The surface that this nanobody covered on its target, a helix-turn-helix transcriptional regulator from Bacilli, was formed by two helical stretches and an adjoining loop. It offered acidic and polar side chains next to a small hydrophobic patch. Every complex described here was a computer model, and every binding outcome was predicted from such models rather than measured.

Target sequence: MSKAFNRLKGLRAEREMTQADMAQLLGMTTATYRRKENGQRSFTLQDVAKAQQVLGIDPQYYFFYKFSNRTVTSDEQPA

Starting nanobody sequence: QVQLQESGGGLVQAGGSLRLSCAASGNTFGIRAMGWYRQAPGKEREFVAAITSRGRTSYADSVKGRFTISRDNAKNTVYLQMNSLKPEDTAVYYCASINLDYWGQGTQVTVSS

Backbone model:
Amino acid sequence: MSKAFNRLKGLRAEREMTQADMAQLLGMTTATYRRKENGQRSFTLQDVAKAQQVLGIDPQYYFFYKFSNRTVTSDEQPA
Amino acid sequence: QVQLQESGGGLVQAGGSLRLSCAASGNTFGIRAMGWYRQAPGKEREFVAAITSRGRTSYADSVKGRFTISRDNAKNTVYLQMNSLKPEDTAVYYCASINLDYWGQGTQVTVSS
């Protein structure tokens, strides 16, 4: 079980963004973002809302998938 | 302590272009990511575009390919080039410092059919 938000790491690679770029867009320090992305500190609901707003990403795919107690949300990932 | 001043709004026909500017003044220490938001009558404010201090950009899906955000760090100014404007782009456009949550007063953009 990975503590890291690996889908966010993939997003950063795809968009050629550093952790500093992500931190700036989400309104936090680079150190705080790094800890949250690595699962060492929790993202808040405000962080998730900001990410959806500024990055245009699906919160279920990038954040909430880690908390699914059933496969229903996982079944929304066909490929 | 920081003032953000938008300019460049106006009336334009569909298919036309406008360039918005946002000048930051005062104590601009700590400003990093800058962005544009818009609010149409009766709607919630929505994200349009953002740019980080090293120049990485993010756009709302509705404006990708039509709008371009850029910055001139020497002038503490951020620009929004808006091409292929549609009536749905009609809104008050707000400049913001995303990392510090500072906002301008807005500039009206009206796109007629």

Residues are numbered sequentially along each chain, not by an antibody scheme, and swaps always refer to the binder. At the start, the binder's CDR2 lay along target E16, M17, D21, Q24 and L25 and also reached V54. CDR1 met target Q24, CDR3 met L25, and the binder's framework residues Y37 and F47 covered target Q53 and V54. Each variant was made from the running best and compared with it.

## Variant 1: A50S

In CDR2, A50 only grazed target L25 and V54. With serine there, the variant came out far behind in the prediction. No reliable pose emerged, perhaps because a hydroxyl is costly to bury beside hydrophobic side chains.

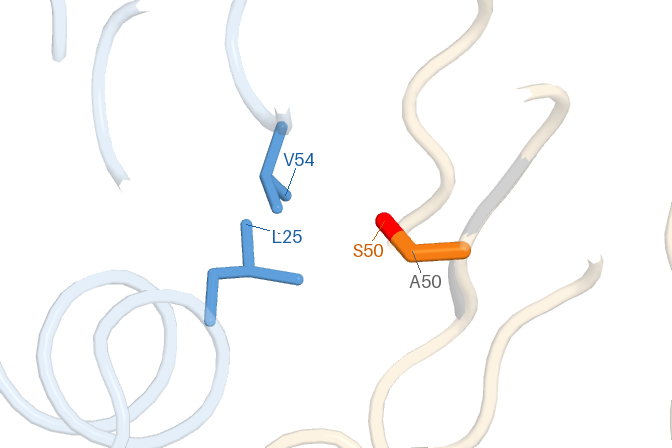
A50S laid onto the earlier pose, with the old side chain gray, the new one orange, and target L25 and V54 blue. Each close-up shows one of several predicted models, with close polar atoms joined by dashes; some don't hold up in repeat predictions, and the text doesn't count them.

## Variant 2: T57I

T57, also in CDR2, brushed target M17. The swap to isoleucine was computed to be strongly unfavorable. The binder could not be placed with confidence, and the loss of so faint a contact did not explain why.

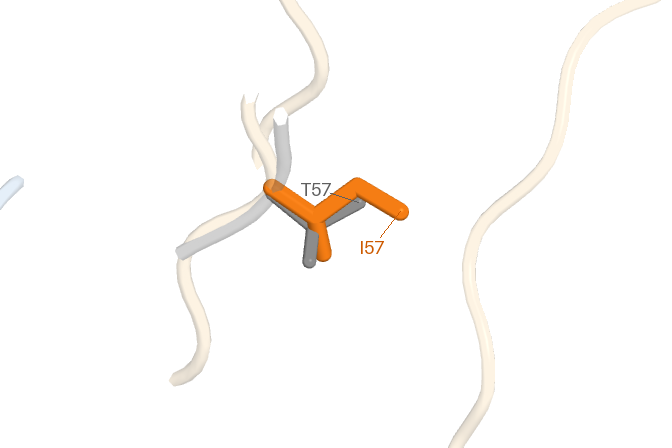
T57I laid onto the earlier pose, with no target residue close enough to be drawn.

## Variant 3: S58D

The CDR2 residue S58 formed a hydrogen bond to the backbone of target V54. The aspartate variant was expected to be a much weaker binder, and its pose was uncertain. A serine hydroxyl can donate a hydrogen bond to a backbone carbonyl, whereas a charged aspartate cannot, which may account for the drop.

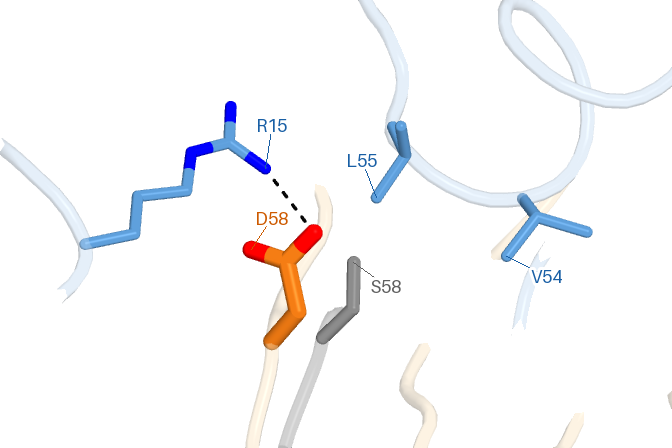
S58D with target R15, V54 and L55.

## Variant 4: I98T

In CDR3, I98 rested against target L25. Threonine came out behind in the prediction and gave no dependable pose. It keeps the branched shape of isoleucine but is smaller and more polar, so it probably covered the leucine less well.

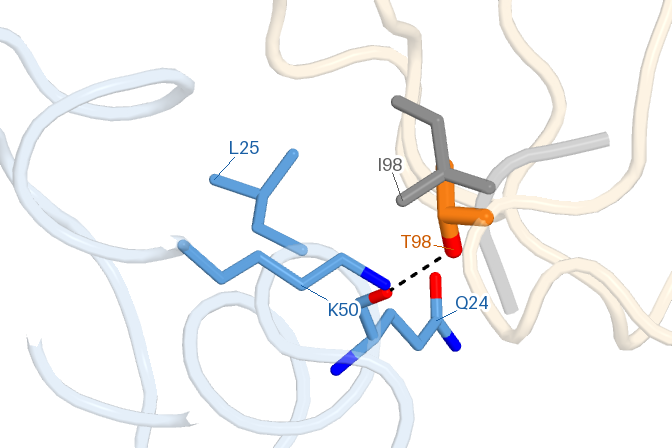
I98T with target Q24, L25 and K50.

## Variant 5: A33Q

A33 in CDR1 sat against target Q24. Glutamine at this position was computed to be highly unfavorable. The model did not settle on a pose, possibly because the longer side chain needed more room than the alanine's site allowed.

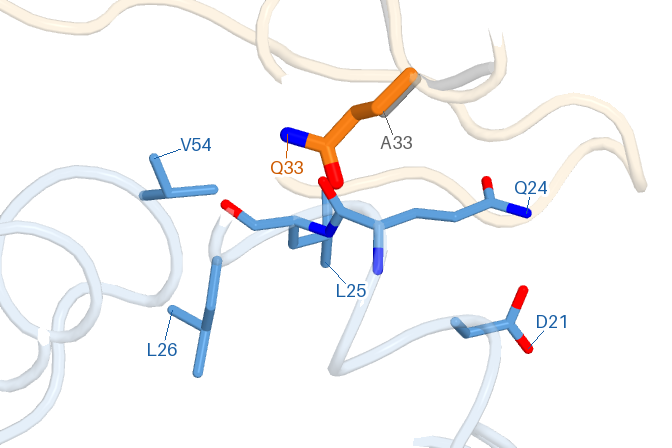
A33Q laid onto the earlier pose, with target D21, Q24, L25, L26 and V54.

## Variant 6: R54K

The binder's R54, in CDR2, lay against target D21, formed a salt bridge with it, and hydrogen-bonded to the backbone of target E16. The lysine variant was expected to be a weaker binder. Its placement was uncertain, but the result suggested that positive charge alone was not enough. Arginine's broad guanidinium group can engage several acceptors in ways that lysine's amine cannot easily copy.

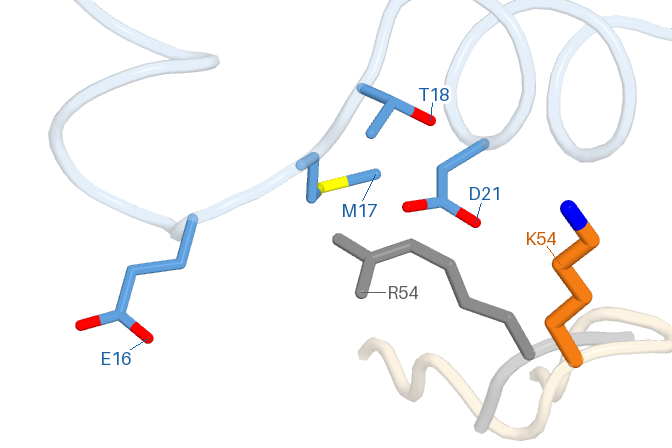
R54K with target E16, M17, T18 and D21.

## Variant 7: R32N

R32 in CDR1 leaned on target Q24. With asparagine in its place, the variant came out ahead in the prediction and became the running best. N32 hardly reached Q24, so the contacts did not explain the gain. The long, flexible arginine may have cost more to hold in place than it contributed.

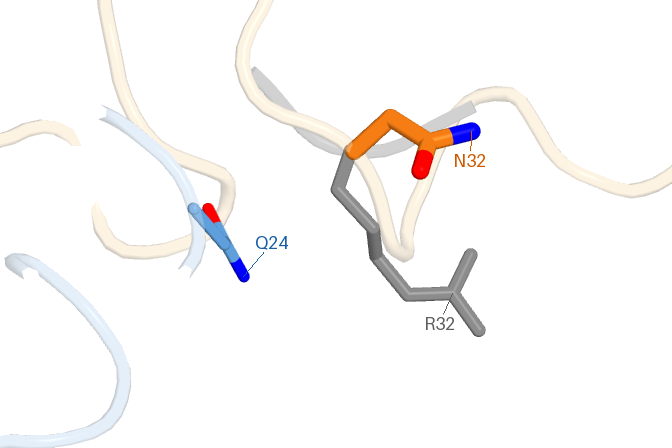
R32N with target Q24.

## Variant 8: A33V

A33, resting on target Q24, was next replaced with valine. The prediction put this variant far behind, with no trustworthy pose. Valine is much more compact than glutamine and is nonpolar, so their shared result pointed to a tight limit on size.

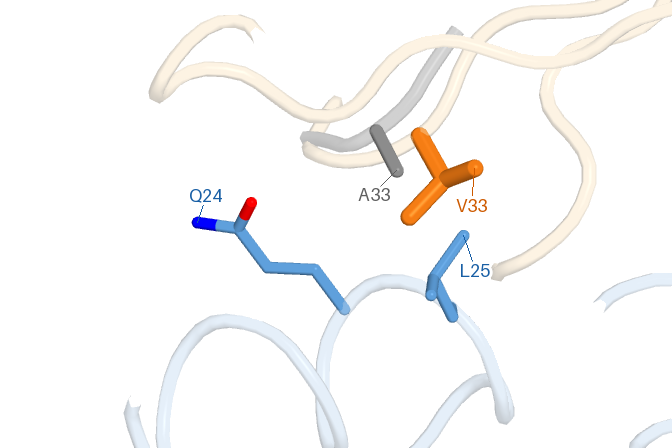
A33V with target Q24 and L25.

## Variant 9: S53R

In CDR2, S53 hydrogen-bonded to target Q24 through both its backbone and its side chain. A much weaker binder was expected with arginine, and no clear pose was found. The short hydroxyl probably suited a close approach to Q24 that a long side chain could not reproduce.

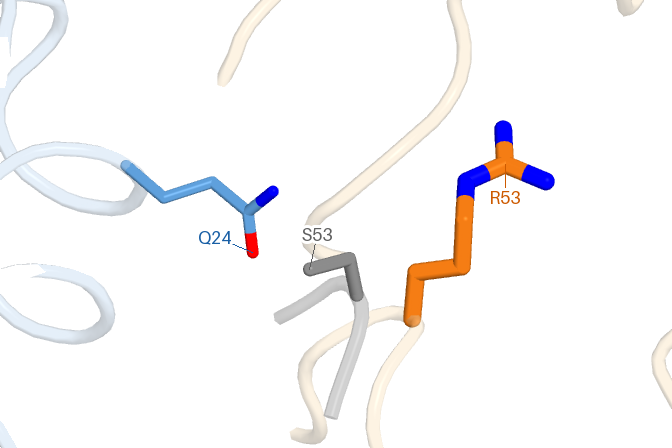
S53R with target Q24.

## Variant 10: S58Y

Tyrosine was tried in place of S58, the partner of the target's V54 backbone. This swap was computed to be very unfavorable and left the pose in doubt. Tyrosine also has a hydroxyl, but it sits at the far end of a large ring, probably out of position for the same bond.

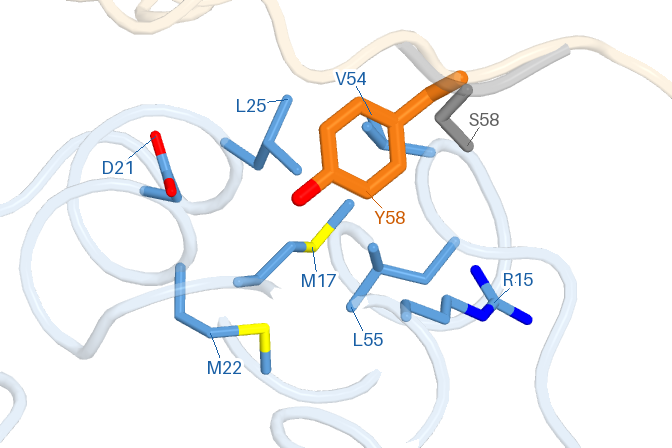
S58Y laid onto the earlier pose, with target R15, M17, D21, M22, L25, V54 and L55.

## Variant 11: T52L

In the running best, T52 of CDR2 hydrogen-bonded to target D21 and nestled against D21, Q24 and L25. Leucine came out far behind in the prediction. No convincing pose remained. The swap removed a hydroxyl and added bulk beside a carboxylate, and either change could have been responsible.

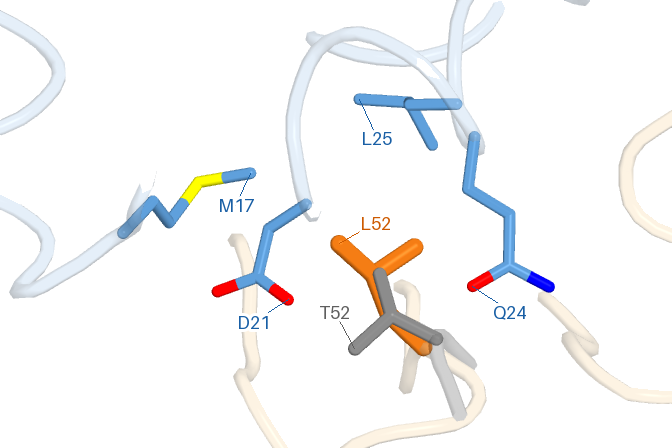
T52L with target M17, D21, Q24 and L25.

## Variant 12: S58G

Swapping S58 for glycine removed the side chain that bonded to the backbone of target V54. The variant was expected to bind much more weakly. G58 lost the hydrogen bond and only skimmed V54. Since glycine adds no bulk, crowding could not explain all the results at this position. A short, well-placed hydroxyl was the likely common need, although glycine may also have loosened the backbone.

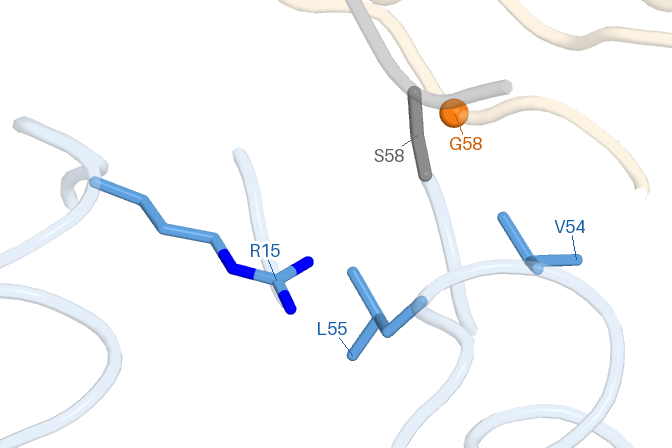
S58G with target R15, V54 and L55.

## Variant 13: R54W

The binder's R54, which at this stage formed a salt bridge with target D21, was changed to tryptophan. The swap was computed to be unfavorable. W54 spread across target A20, D21 and Q24, but the salt bridge was gone, as was the one between binder R56 and target E16. Broader packing apparently did not make up for charge pairing on this acidic patch.

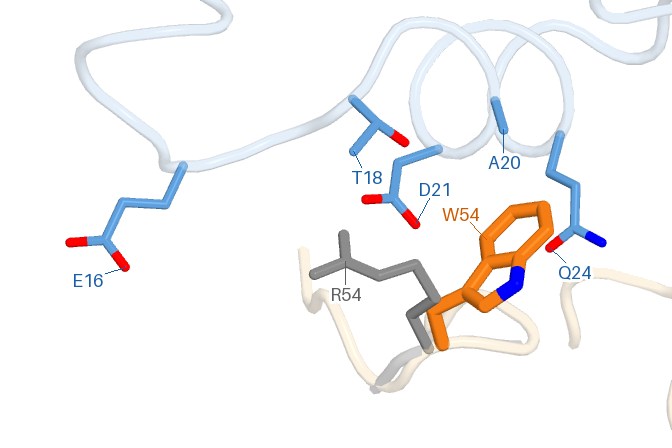
R54W with target E16, T18, A20, D21 and Q24.

## Variant 14: N99T

N99 in CDR3 made only a glancing contact with target G27. The threonine variant was expected to be a stronger binder and became the running best, keeping R32N.

T99 packed against target Q24 and hydrogen-bonded to its backbone. Elsewhere, binder A33 gained contact with target L25, and binder Y37 recovered its packing and hydrogen bond with target Q53, which had lapsed since the start. Threonine's hydroxyl, closer to the main chain than asparagine's amide, may have helped seat the whole binder.

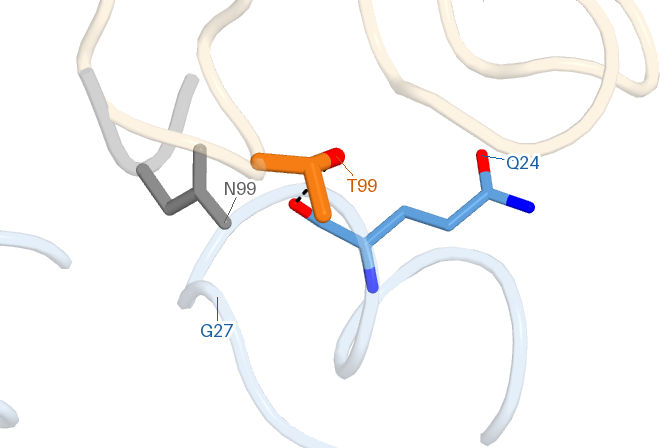
N99T with target Q24 and G27.

## Variant 15: T99I

The new T99, which touched target Q24 and bonded to its backbone, was then swapped for isoleucine. In the prediction, this variant fell far behind. I99 still packed against Q24 but made no hydrogen bond. The contact of binder A33 with target L25 and the hydrogen bond from binder Y37 to target Q53 also disappeared. Both residues are branched, so the comparison suggested that threonine's hydroxyl mattered more than its shape.

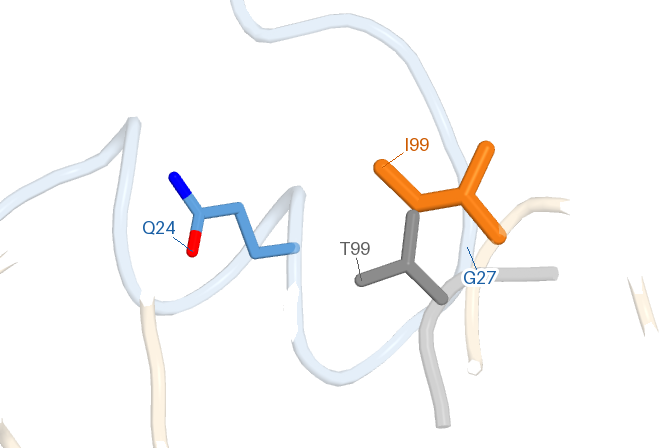
T99I with target Q24 and G27.

## Variant 16: I31R

I31 in CDR1 was scarcely in contact with target Q24. Arginine was computed to be favorable, and this variant became the running best, retaining R32N and N99T. R31 hydrogen-bonded to Q24 through its own backbone, so the new charge had no evident partner. The swap may instead have shifted the loop into a better position.

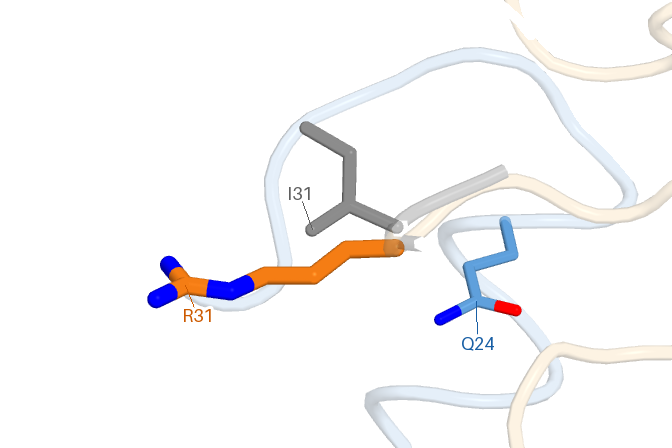
I31R with target Q24.

## Variant 17: A33Y

A33 now lay against both Q24 and L25 of the target. With tyrosine, the variant was expected to be a far weaker binder, and it could not be posed reliably. Polar, aliphatic and aromatic replacements had all fared alike, which suggested there was room for little beyond a methyl group.

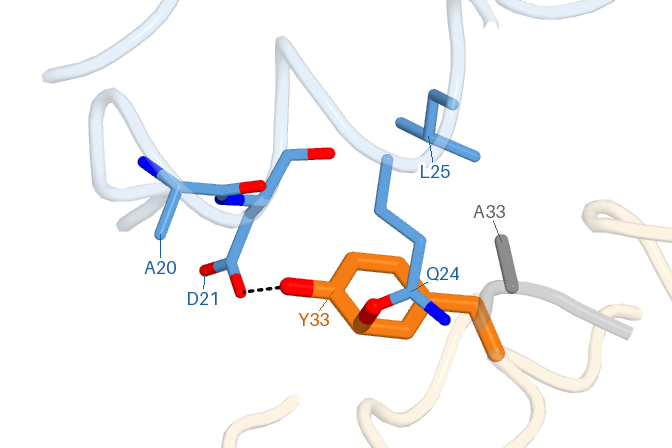
A33Y with target A20, D21, Q24 and L25.

## Variant 18: I98F

I98 packed against target L25, and its backbone hydrogen-bonded to target K50. Phenylalanine came out behind in the prediction. F98 kept those contacts and also reached target V54, while binder T99 gained a main-chain hydrogen bond with the backbone of target Q24. The contacts therefore did not explain the setback. Taken with the threonine result, it hinted that isoleucine's particular size and shape suited the site.

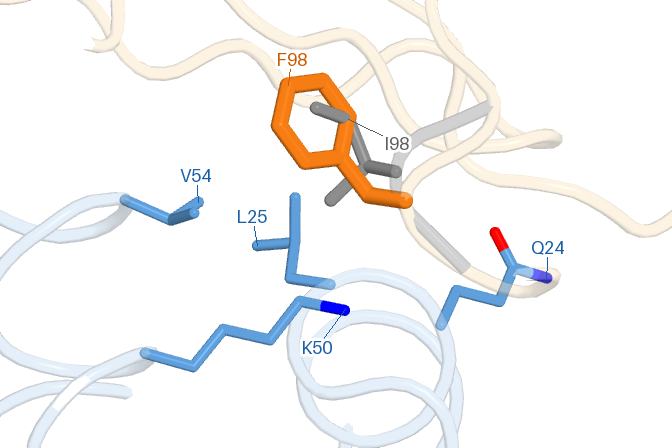
I98F with target Q24, L25, K50 and V54.

## The resulting design

The overall best was variant 16, carrying I31R, R32N and N99T. It came out far ahead of the starting nanobody in the prediction, and its interface was modelled with confidence.

Final nanobody sequence: QVQLQESGGGLVQAGGSLRLSCAASGNTFGRNAMGWYRQAPGKEREFVAAITSRGRTSYADSVKGRFTISRDNAKNTVYLQMNSLKPEDTAVYYCASITLDYWGQGTQVTVSS

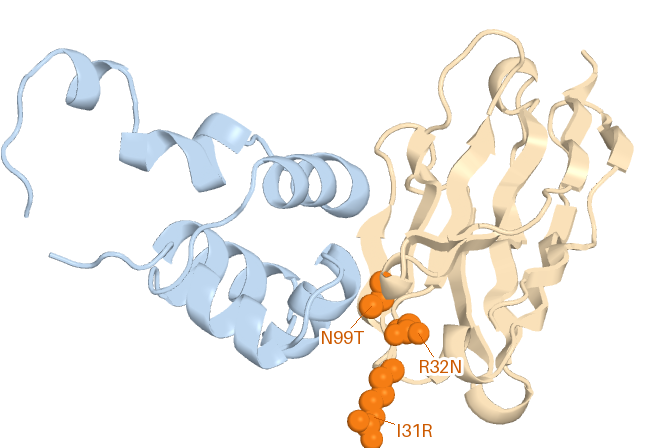
The whole final complex, with the target pale blue, the binder pale orange, and side chains that differ from the start as orange spheres.

## What this target wanted

The predictions favored small, closely fitting residues at the heart of the interface. On the binder, these were alanine at 33 and 50, facing target L25 and its neighbors, and short hydroxyl side chains at T52, S53, S58 and T99. Those hydroxyls bonded to target D21, Q24, the V54 backbone and the Q24 backbone, respectively.

At the acidic patch of target E16 and D21, the models favored arginine at binder position 54, alongside R56. Isoleucine was preferred at binder position 98, against target L25. Binder Y37 and F47 covered target Q53 and V54, and binder D101 formed a salt bridge with target K50, but these three residues and R56 were never varied.

The computed gains came from binder positions 31, 32 and 99, all near target Q24, where arginine, asparagine and threonine were favored. The predictions argued against adding bulk at position 33, placing a hydroxyl at 50, putting isoleucine at 57, or giving up the short hydroxyl side chains. They also gave no reward for larger aromatic residues at 54 or 98, even when those touched more of the target.